# Shaping a minibinder for an isochorismatase-like protein

How does a small protein grip a surface where charged side chains, hydrophobic patches and exposed backbone lie side by side? Binding strips water from all of them, so a binder must cover the greasy parts while offering new partners to the polar ones. That is the problem posed by this site on an isochorismatase-like domain-containing protein from Pseudomonadota.

Target sequence: MSNPSAALLVVDVQETFAPSAALVDRIAALARRYPSVATIELHDETQVPFAAQVGWTPRTSDRCLVPVDRVFVKHGYLPPDAAIRHLAALKPAQVLVAGIQADTCVMAAGFRLFDAGLHPTLLSFAVRGSSADPDAAIARKLWVHHFRKVIDDPADLP

Starting minibinder, 67 residues: GLSPEVRERLEARLAELEAEAAAGRDSIDKAWKRRVIRGWLPWDDPNNPDAAESQPNAAVTEEELMA

A model of the two together, with the target as the first chain:
């Protein structure tokens, strides 16, 4: 079996963050096309003290809204090592990154994937930014600066 | 986890899809089904070191995988 030209990481597309139906449908189409994993963020104060630091927490239970191959749980910003091991084992030419929020968990995933040598590529049409970066323009600029590779047009998908 | 009956059906379905791929009768949809089933089967295995960091994909139903 040959190595895939790309694998997909779907970051935190879950009920807690209330993604639009259009975003969910767009990412679902990608998940059917590529070998894929998702992260979901669940609160565990003993792992990551969200409440103590910012007075807010994600949910303690949730579900991924996208039909990926595997779903991995995280409690903070970085994707868990198990998700990275899964992606690395596929030996993909690049990892396409989609999800929420472009300027937070998605950006953190970019750094983690870069450090793993997995060639992170942002799908700018398949992310959503936080209230600090609602059109994801800041996140996109930083992604180009750090990792170079952004796909703006679905026609350019590998 | 998965009941033994559901697990048996998923294993049989995976074997069917693998045989079709080997025979050159494959598609994006069939490849997706194989990948999802492969993810479901080890999900609740206590001997899988990554099981504690994963959960079942609630966005997919058994009916979809069998279709």
């Amino acid at each position: 079996m040959s190595n895939p030209s790309a694998a997909l990481l779907v970051v935190d597309v879950q009920e807690t963050f209330a993604p639009s139906a259009a975003l969910v449908d767009r990412i679902a189409a990608l998940a059917r096309r590529y070998p894929s994993v998702a992260t979901i963020e669940l609160h565990d104060e003993t792992q990551v003290p969200f409440a103590a630091q910012v007075g807010w927490t994600p949910r303690t239970s949730d579900r991924c809204l996208v039909p990926v191959d595997r779903v991995f749980v995280k409690h903070g910003y970085l994707p868990p090592d198990a998700a990275i091991r899964h992606l690395a084992a596929l030996k993909p030419a690049q990892v396409l990154v989609a999800g929420i929020q472009a300027d937070t968990c998605v950006m953190a995933a970019g750094f983690r994937l870069f450090d793993a040598g997995l060639h992170p590529t942002l799908l700018s049409f398949a992310v959503r930014g936080s209230s600090a970066d609602p059109d994801a323009a800041i996140a996109r600029k930083l992604w180009v600066h750090h990792f170079r590779k952004v796909i703006d047009d679905p026609a350019d998908l590998p | 986890g998965l009941s033994p009956e559901v697990r048996e059906r998923l294993e049989a379905r995976l074997a069917e899809l693998e045989a079709e791929a080997a025979a050159g009768r494959d598609s994006i949809d069939k490849a997706w089904k194989r990948r999802v089933i492969r993810g479901w089967l080890p999900w609740d295995d206590p001997n899988n070191p990554d099981a504690a960091e994963s959960q079942p994909n609630a966005a997919v139903t058994e009916e979809e995988l069998m279709a």

Every structure and binding outcome here is computed rather than measured. Each variant is made from the best design so far, called the reference, and compared with it.

## 1. R25E+G39A+A59L

Q: How does R25E+G39A+A59L compare with the reference?

A: It is predicted to underperform badly. In the starting binder, loop residue Arg25 has no lasting target contact, Gly39 in helix 2 grazes target Asp69 and Arg70, and loop residue Ala59 rests on target Leu65 and Val66. The variant has no reliable bound structure, and no single substitution can be blamed.

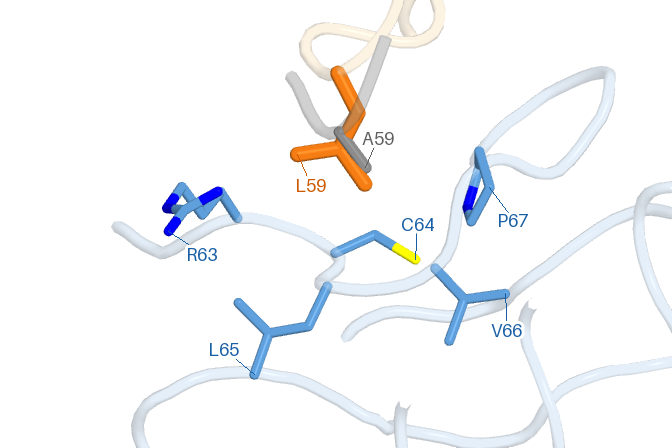
A59L near target Leu65 and Val66, with the old side chain gray, the new one orange and target residues blue. Only one of the repeated predictions is pictured each time, with dashes for its possible hydrogen bonds; the text goes by what most predictions agree on, which may be fewer bonds.

## 2. A58P

Q: What does A58P do to affinity?

A: Predicted affinity holds steady. Alanine and proline both lie against target Arg63, so the binder's loop appears to tolerate a rigid ring here. The reference stays unchanged.

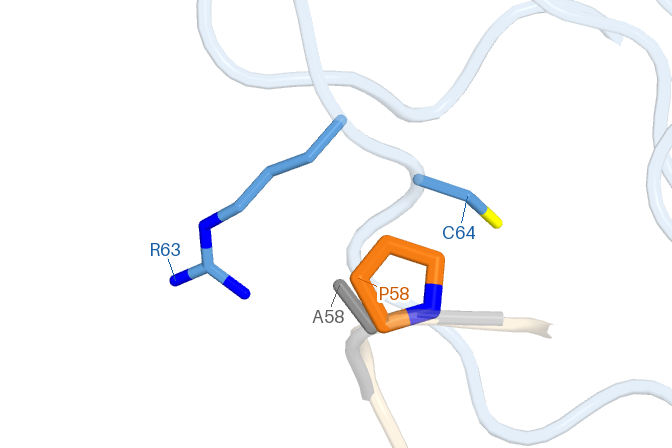
A58P beside target Arg63 and Cys64.

## 3. I28E+S54T+A59L

Q: Would I28E+S54T+A59L hurt binding?

A: Yes, it is predicted to hurt severely. Binder Ile28 in helix 2 skims target Arg32 and Arg33, while loop residue Ser54 meets target Phe72. The variant cannot be placed with confidence. Sharing A59L with the first variant makes that leucine a suspect, without proving it responsible.

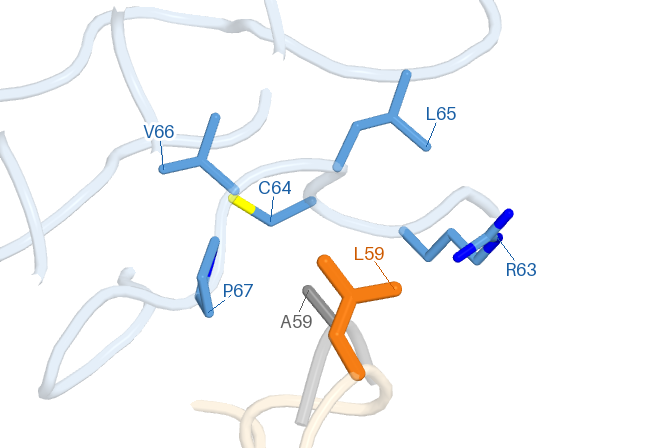
A59L alongside target Leu65, Val66 and Pro67.

## 4. E53Y+S54Y+N57M

Q: How does E53Y+S54Y+N57M fare against the reference?

A: It probably falls far short. In the reference loop, Glu53 pairs backbone to backbone with target Val73, Ser54 touches target Phe72, and Asn57 hydrogen-bonds to the backbone of target Val66 and Val68. No convincing complex emerges. Methionine cannot supply asparagine's side-chain bonds, though either bulky tyrosine could also matter.

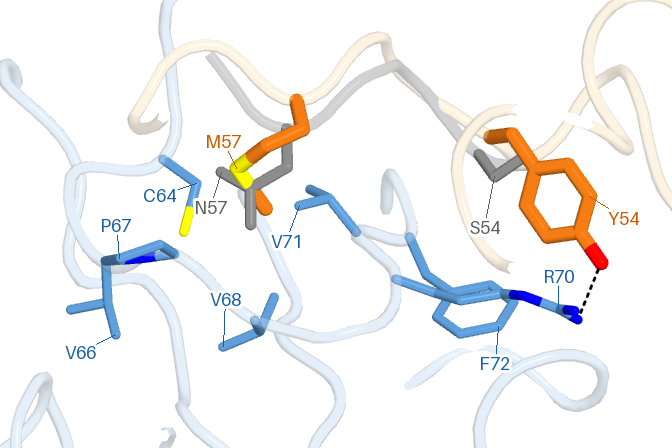
N57M and S54Y near target Val66, Val68 and Phe72.

## 5. G39R+D50T+N57Q

Q: What does G39R+D50T+N57Q do to affinity?

A: It sharply lowers predicted affinity, leaving the binding mode unresolved. Threonine cannot keep the salt bridge from binder loop residue Asp50 to target Arg85. Meanwhile, glutamine lengthens the side chain at 57, and arginine adds bulk and charge near target Asp69 and Arg70. Any of these could contribute.

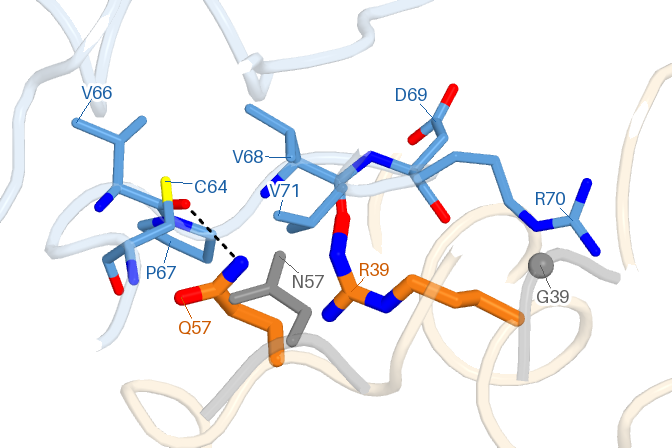
N57Q and G39R near target Val66, Val68, Asp69 and Arg70.

## 6. A59N

Q: Would A59N weaken binding?

A: Yes, binding is expected to weaken. Binder Ala59 offers a methyl group to target Leu65 and Val66, and with asparagine there, no dependable complex is found. A larger, polar amide probably suits this hydrophobic spot poorly.

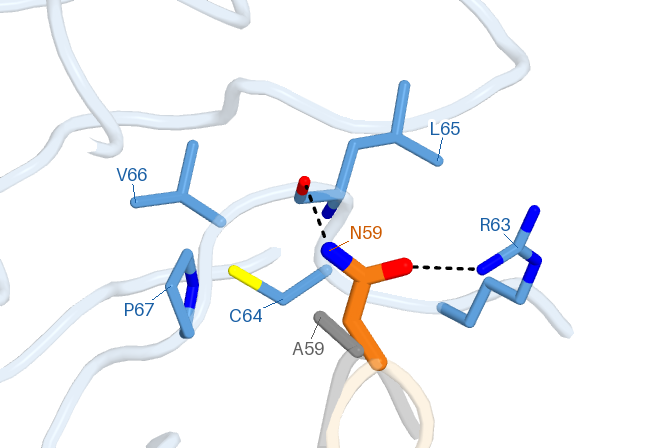
A59N beside target Leu65 and Val66.

## 7. W32Q

Q: How does W32Q measure up to the reference?

A: It probably underperforms. Binder Trp32 in helix 2 lies against target Arg32 and Pro67 and hydrogen-bonds to that proline's backbone. Glutamine keeps the bond and the arginine contact but loses the packing against proline, suggesting that the broad indole ring matters. Elsewhere, binder Ile28 gains contact with target Arg32, and binder Asn57 loses its bond to target Val66.

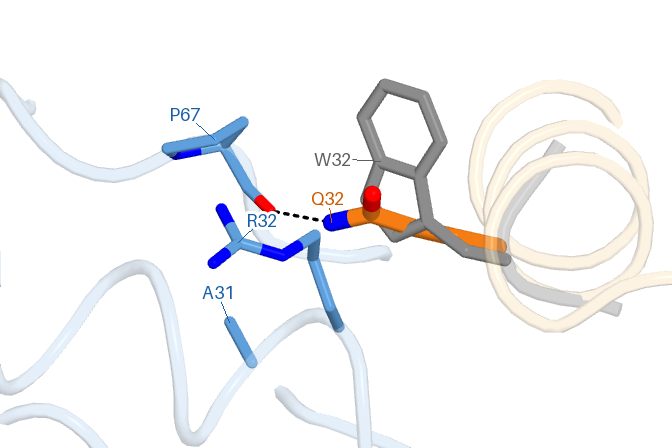
W32Q with target Ala31, Arg32 and Pro67.

## 8. R35Y+E53V+Q55D

Q: What happens to affinity with R35Y+E53V+Q55D?

A: Computed affinity drops steeply. Binder Arg35 in helix 2 forms a salt bridge with target Asp69 and hydrogen-bonds to the backbone of target Ala31, Arg32 and Tyr34. Tyrosine is unlikely to reproduce that network. However, binder positions 53 and 55, which pair with the target strand at Val73 and Val71, also change, and the variant's placement is uncertain.

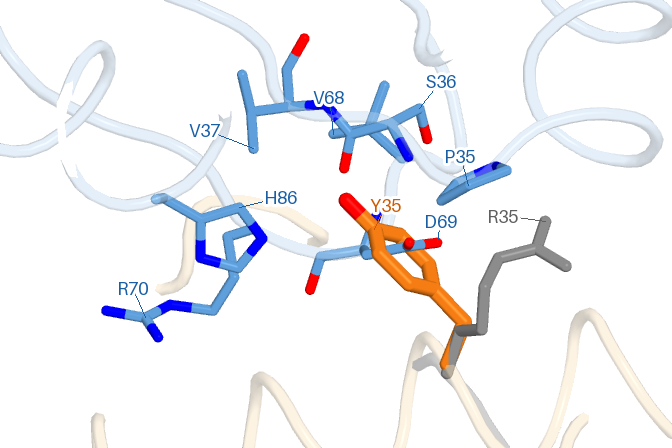
R35Y, overlaid on the reference pose, near target Pro35 and Asp69.

## 9. A59L

Q: Would A59L alone hurt binding?

A: Yes, it is predicted to hurt. Leucine is hydrophobic like its target neighbours Leu65 and Val66, yet it yields no reliable complex. Since asparagine also fares worse, limited room at binder position 59 is the simplest inference. The loss is smaller than in variants 1 and 3, so their other substitutions probably add a cost.

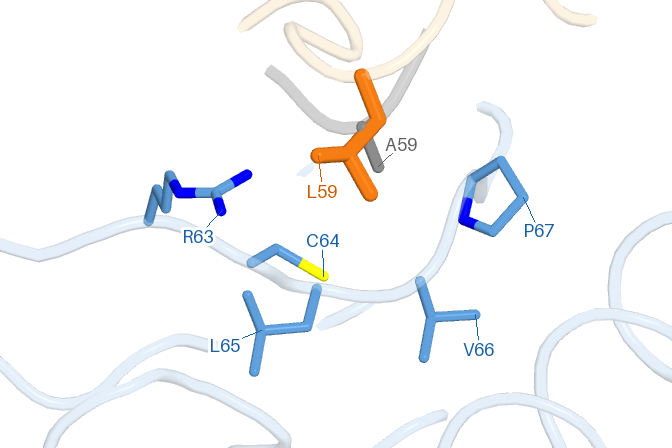
A59L beside the target loop from Arg63 to Pro67.

## 10. S54I

Q: How does S54I compare with the reference?

A: It probably does worse. Isoleucine keeps serine's contact with target Phe72 and also reaches target Arg70, against which binder Pro42 now settles too. These added contacts do not explain the decline.

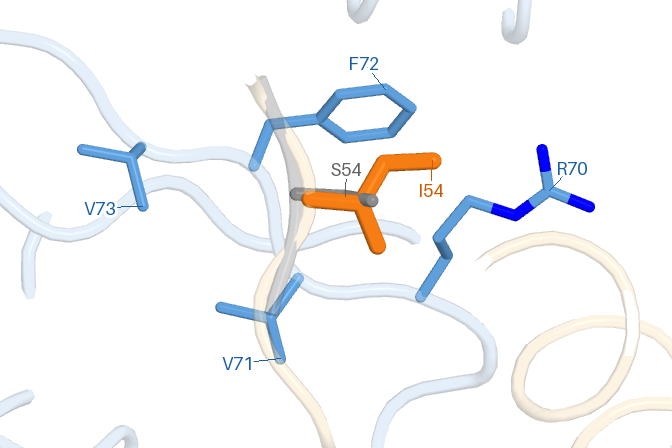
S54I beside target Arg70 and Phe72.

## 11. R35L+S54M+A59F

Q: What does R35L+S54M+A59F do to affinity?

A: It greatly lowers predicted affinity, and no clear bound arrangement remains. Leucine lacks the charge and side-chain hydrogen-bond donors of binder Arg35. Methionine adds bulk beside target Phe72, as phenylalanine does beside target Leu65 and Val66. Each is a plausible cause.

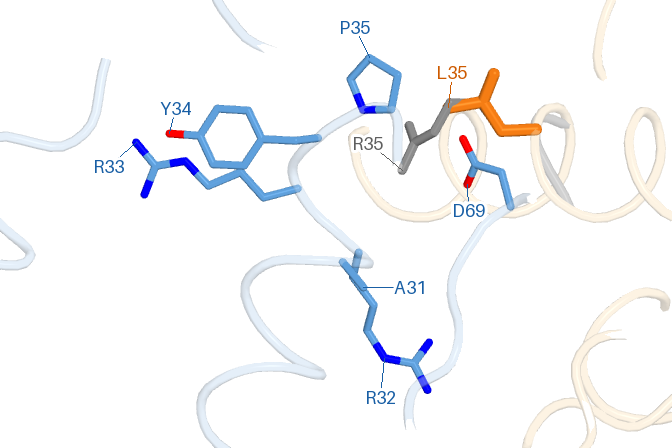
R35L, overlaid on the reference pose, near target Ala31, Arg32, Tyr34 and Asp69.

## 12. R35Y+V36Y+S54W

Q: Would R35Y+V36Y+S54W loosen the binder's hold?

A: Yes, a large loss is predicted. Aromatic rings replace binder Arg35, the small Ser54, and Val36, a helix 2 residue that only brushes target Pro67, Val68 and Asp69. Lost polar bonds and crowding are both possible, but there is no trustworthy structure to distinguish them.

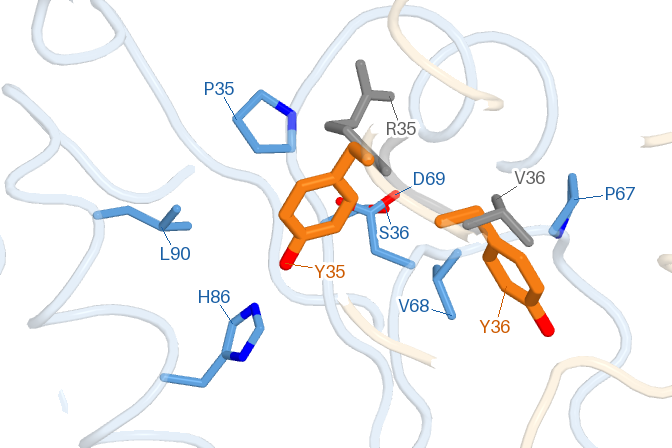
R35Y and V36Y, overlaid on the reference pose, near target Pro35, Pro67 and Asp69.

## 13. P42D

Q: How does P42D fare against the reference?

A: It is predicted to outperform it by a wide margin. Binder Pro42 in helix 2 hardly reaches target Arg70, whereas aspartate forms a salt bridge with it. This charge pairing probably drives the gain, which comes despite binder Asn57 losing its bond to target Val66. P42D is carried forward in the new reference.

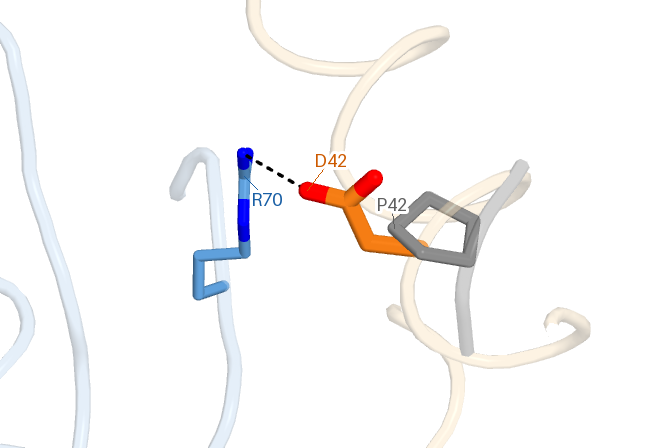
P42D beside target Arg70.

## 14. D29L+R35M+E64R

Q: What does D29L+R35M+E64R do to affinity?

A: Predicted affinity falls far below that of the new reference. There, binder Asp29 in helix 2 and Glu64 in helix 3 both form salt bridges with target Arg32, while binder Arg35 pairs with target Asp69. The substitutions remove or reverse these charges, which together may explain why no convincing complex appears.

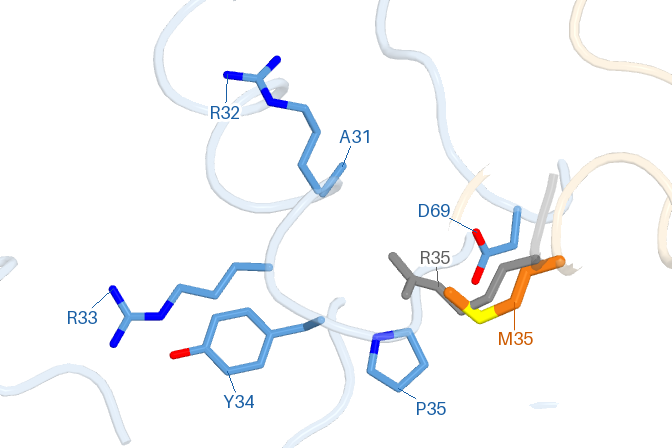
R35M near target Ala31, Arg32, Tyr34 and Asp69.

## 15. Q55F

Q: Would Q55F hurt binding?

A: Yes, it is expected to hurt greatly. In the current reference, binder Gln55 touches target Ile40, Val71 and Val73 and hydrogen-bonds to the backbone of target Asp62. Phenylalanine keeps the backbone pairing with Val71, trades Ile40 for target Leu42, and touches Asp62 without bonding to it. A rigid, nonpolar ring may fit poorly here, though the contacts leave the size of the loss unexplained.

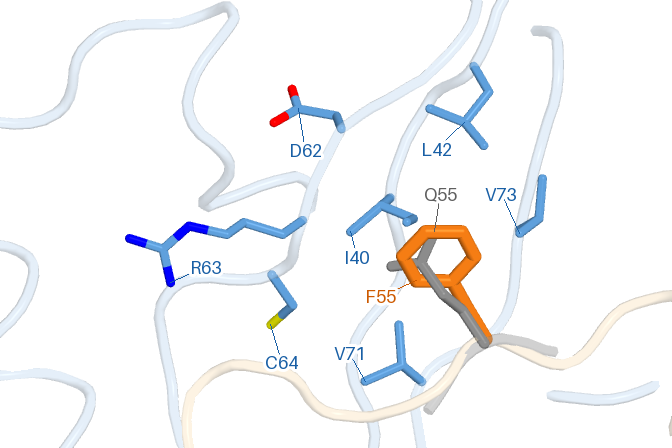
Q55F among target Ile40, Leu42, Asp62, Val71 and Val73.

## 16. V36R

Q: How does V36R measure up to the reference?

A: It probably does far worse. Binder Val36 sits lightly against target Pro67, Val68 and Asp69. Although arginine might seem a natural partner for that aspartate, the variant cannot be placed reliably. The position may lack room for a long, charged side chain.

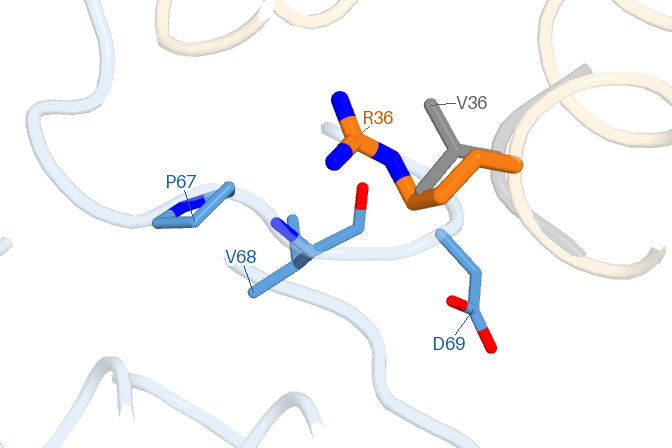
V36R near target Pro67, Val68 and Asp69.

## 17. Q55R+N57S+A58P

Q: What does Q55R+N57S+A58P do to affinity?

A: It greatly raises predicted affinity, and all three substitutions are kept. Binder Arg55 retains packing and backbone pairing with target Val71 but gives up glutamine's other contacts, so the bond to target Asp62 appears dispensable here. Binder Ser57 bonds to the target backbone at Val66, where asparagine uses Val68. Binder Pro58 touches target Cys64 as well as Arg63.

Elsewhere, binder Glu53 takes over the salt bridge to target Arg85 from binder Asp50 and loses its backbone bond to target Val73. Asp50 also leaves target Ala82. The loop may settle better as a whole, but no single substitution earns the credit, and A58P alone is neutral in the starting design.

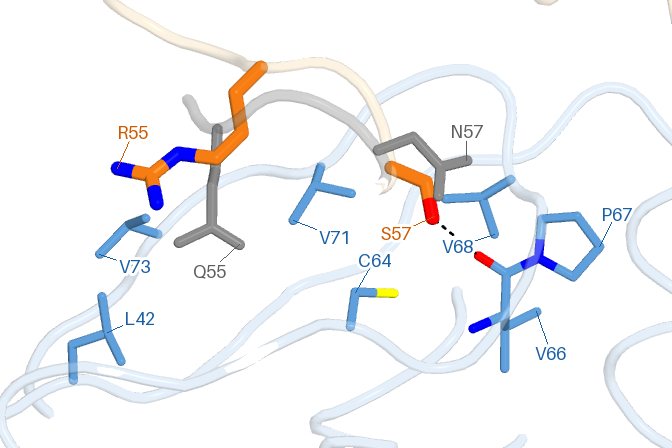
Q55R and N57S near target Val66, Val68 and Val71.

## What this target wants

The best design overall carries P42D+Q55R+N57S+A58P. It has a confidently modelled interface and is predicted to bind far better than the start.

Final sequence: GLSPEVRERLEARLAELEAEAAAGRDSIDKAWKRRVIRGWLDWDDPNNPDAAESRPSPAVTEEELMA

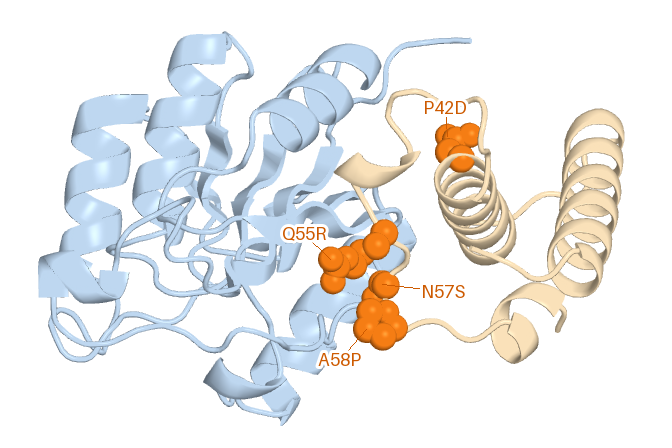
The final complex, with the target pale blue, the binder pale orange and side chains that differ from the start as orange spheres.

The predictions favor acidic partners for the target's arginines: binder Asp42 for Arg70, Glu53 for Arg85 and Glu64 for Arg32. Of these, only Asp42 has its benefit shown by a single substitution. In binder helix 2, they also favor tryptophan at 32 to cover target Pro67, and arginine at 35 to engage target Asp69 and nearby backbone, although Arg35 is only ever replaced alongside other residues.

Along the binder's loop, the favored arrangement has a small serine at 54 against target Phe72, alanine at 59 against target Leu65 and Val66, and the untested Val60 against target Pro67. Binder Arg55, Ser57 and Pro58 are favored as a set.

The predictions argue against larger side chains at binder positions 36, 54 and 59, against phenylalanine at 55, and against stripping out several salt bridges at once. This surface appears to reward matched charges, backbone hydrogen bonds and a close fit more than added hydrophobic bulk.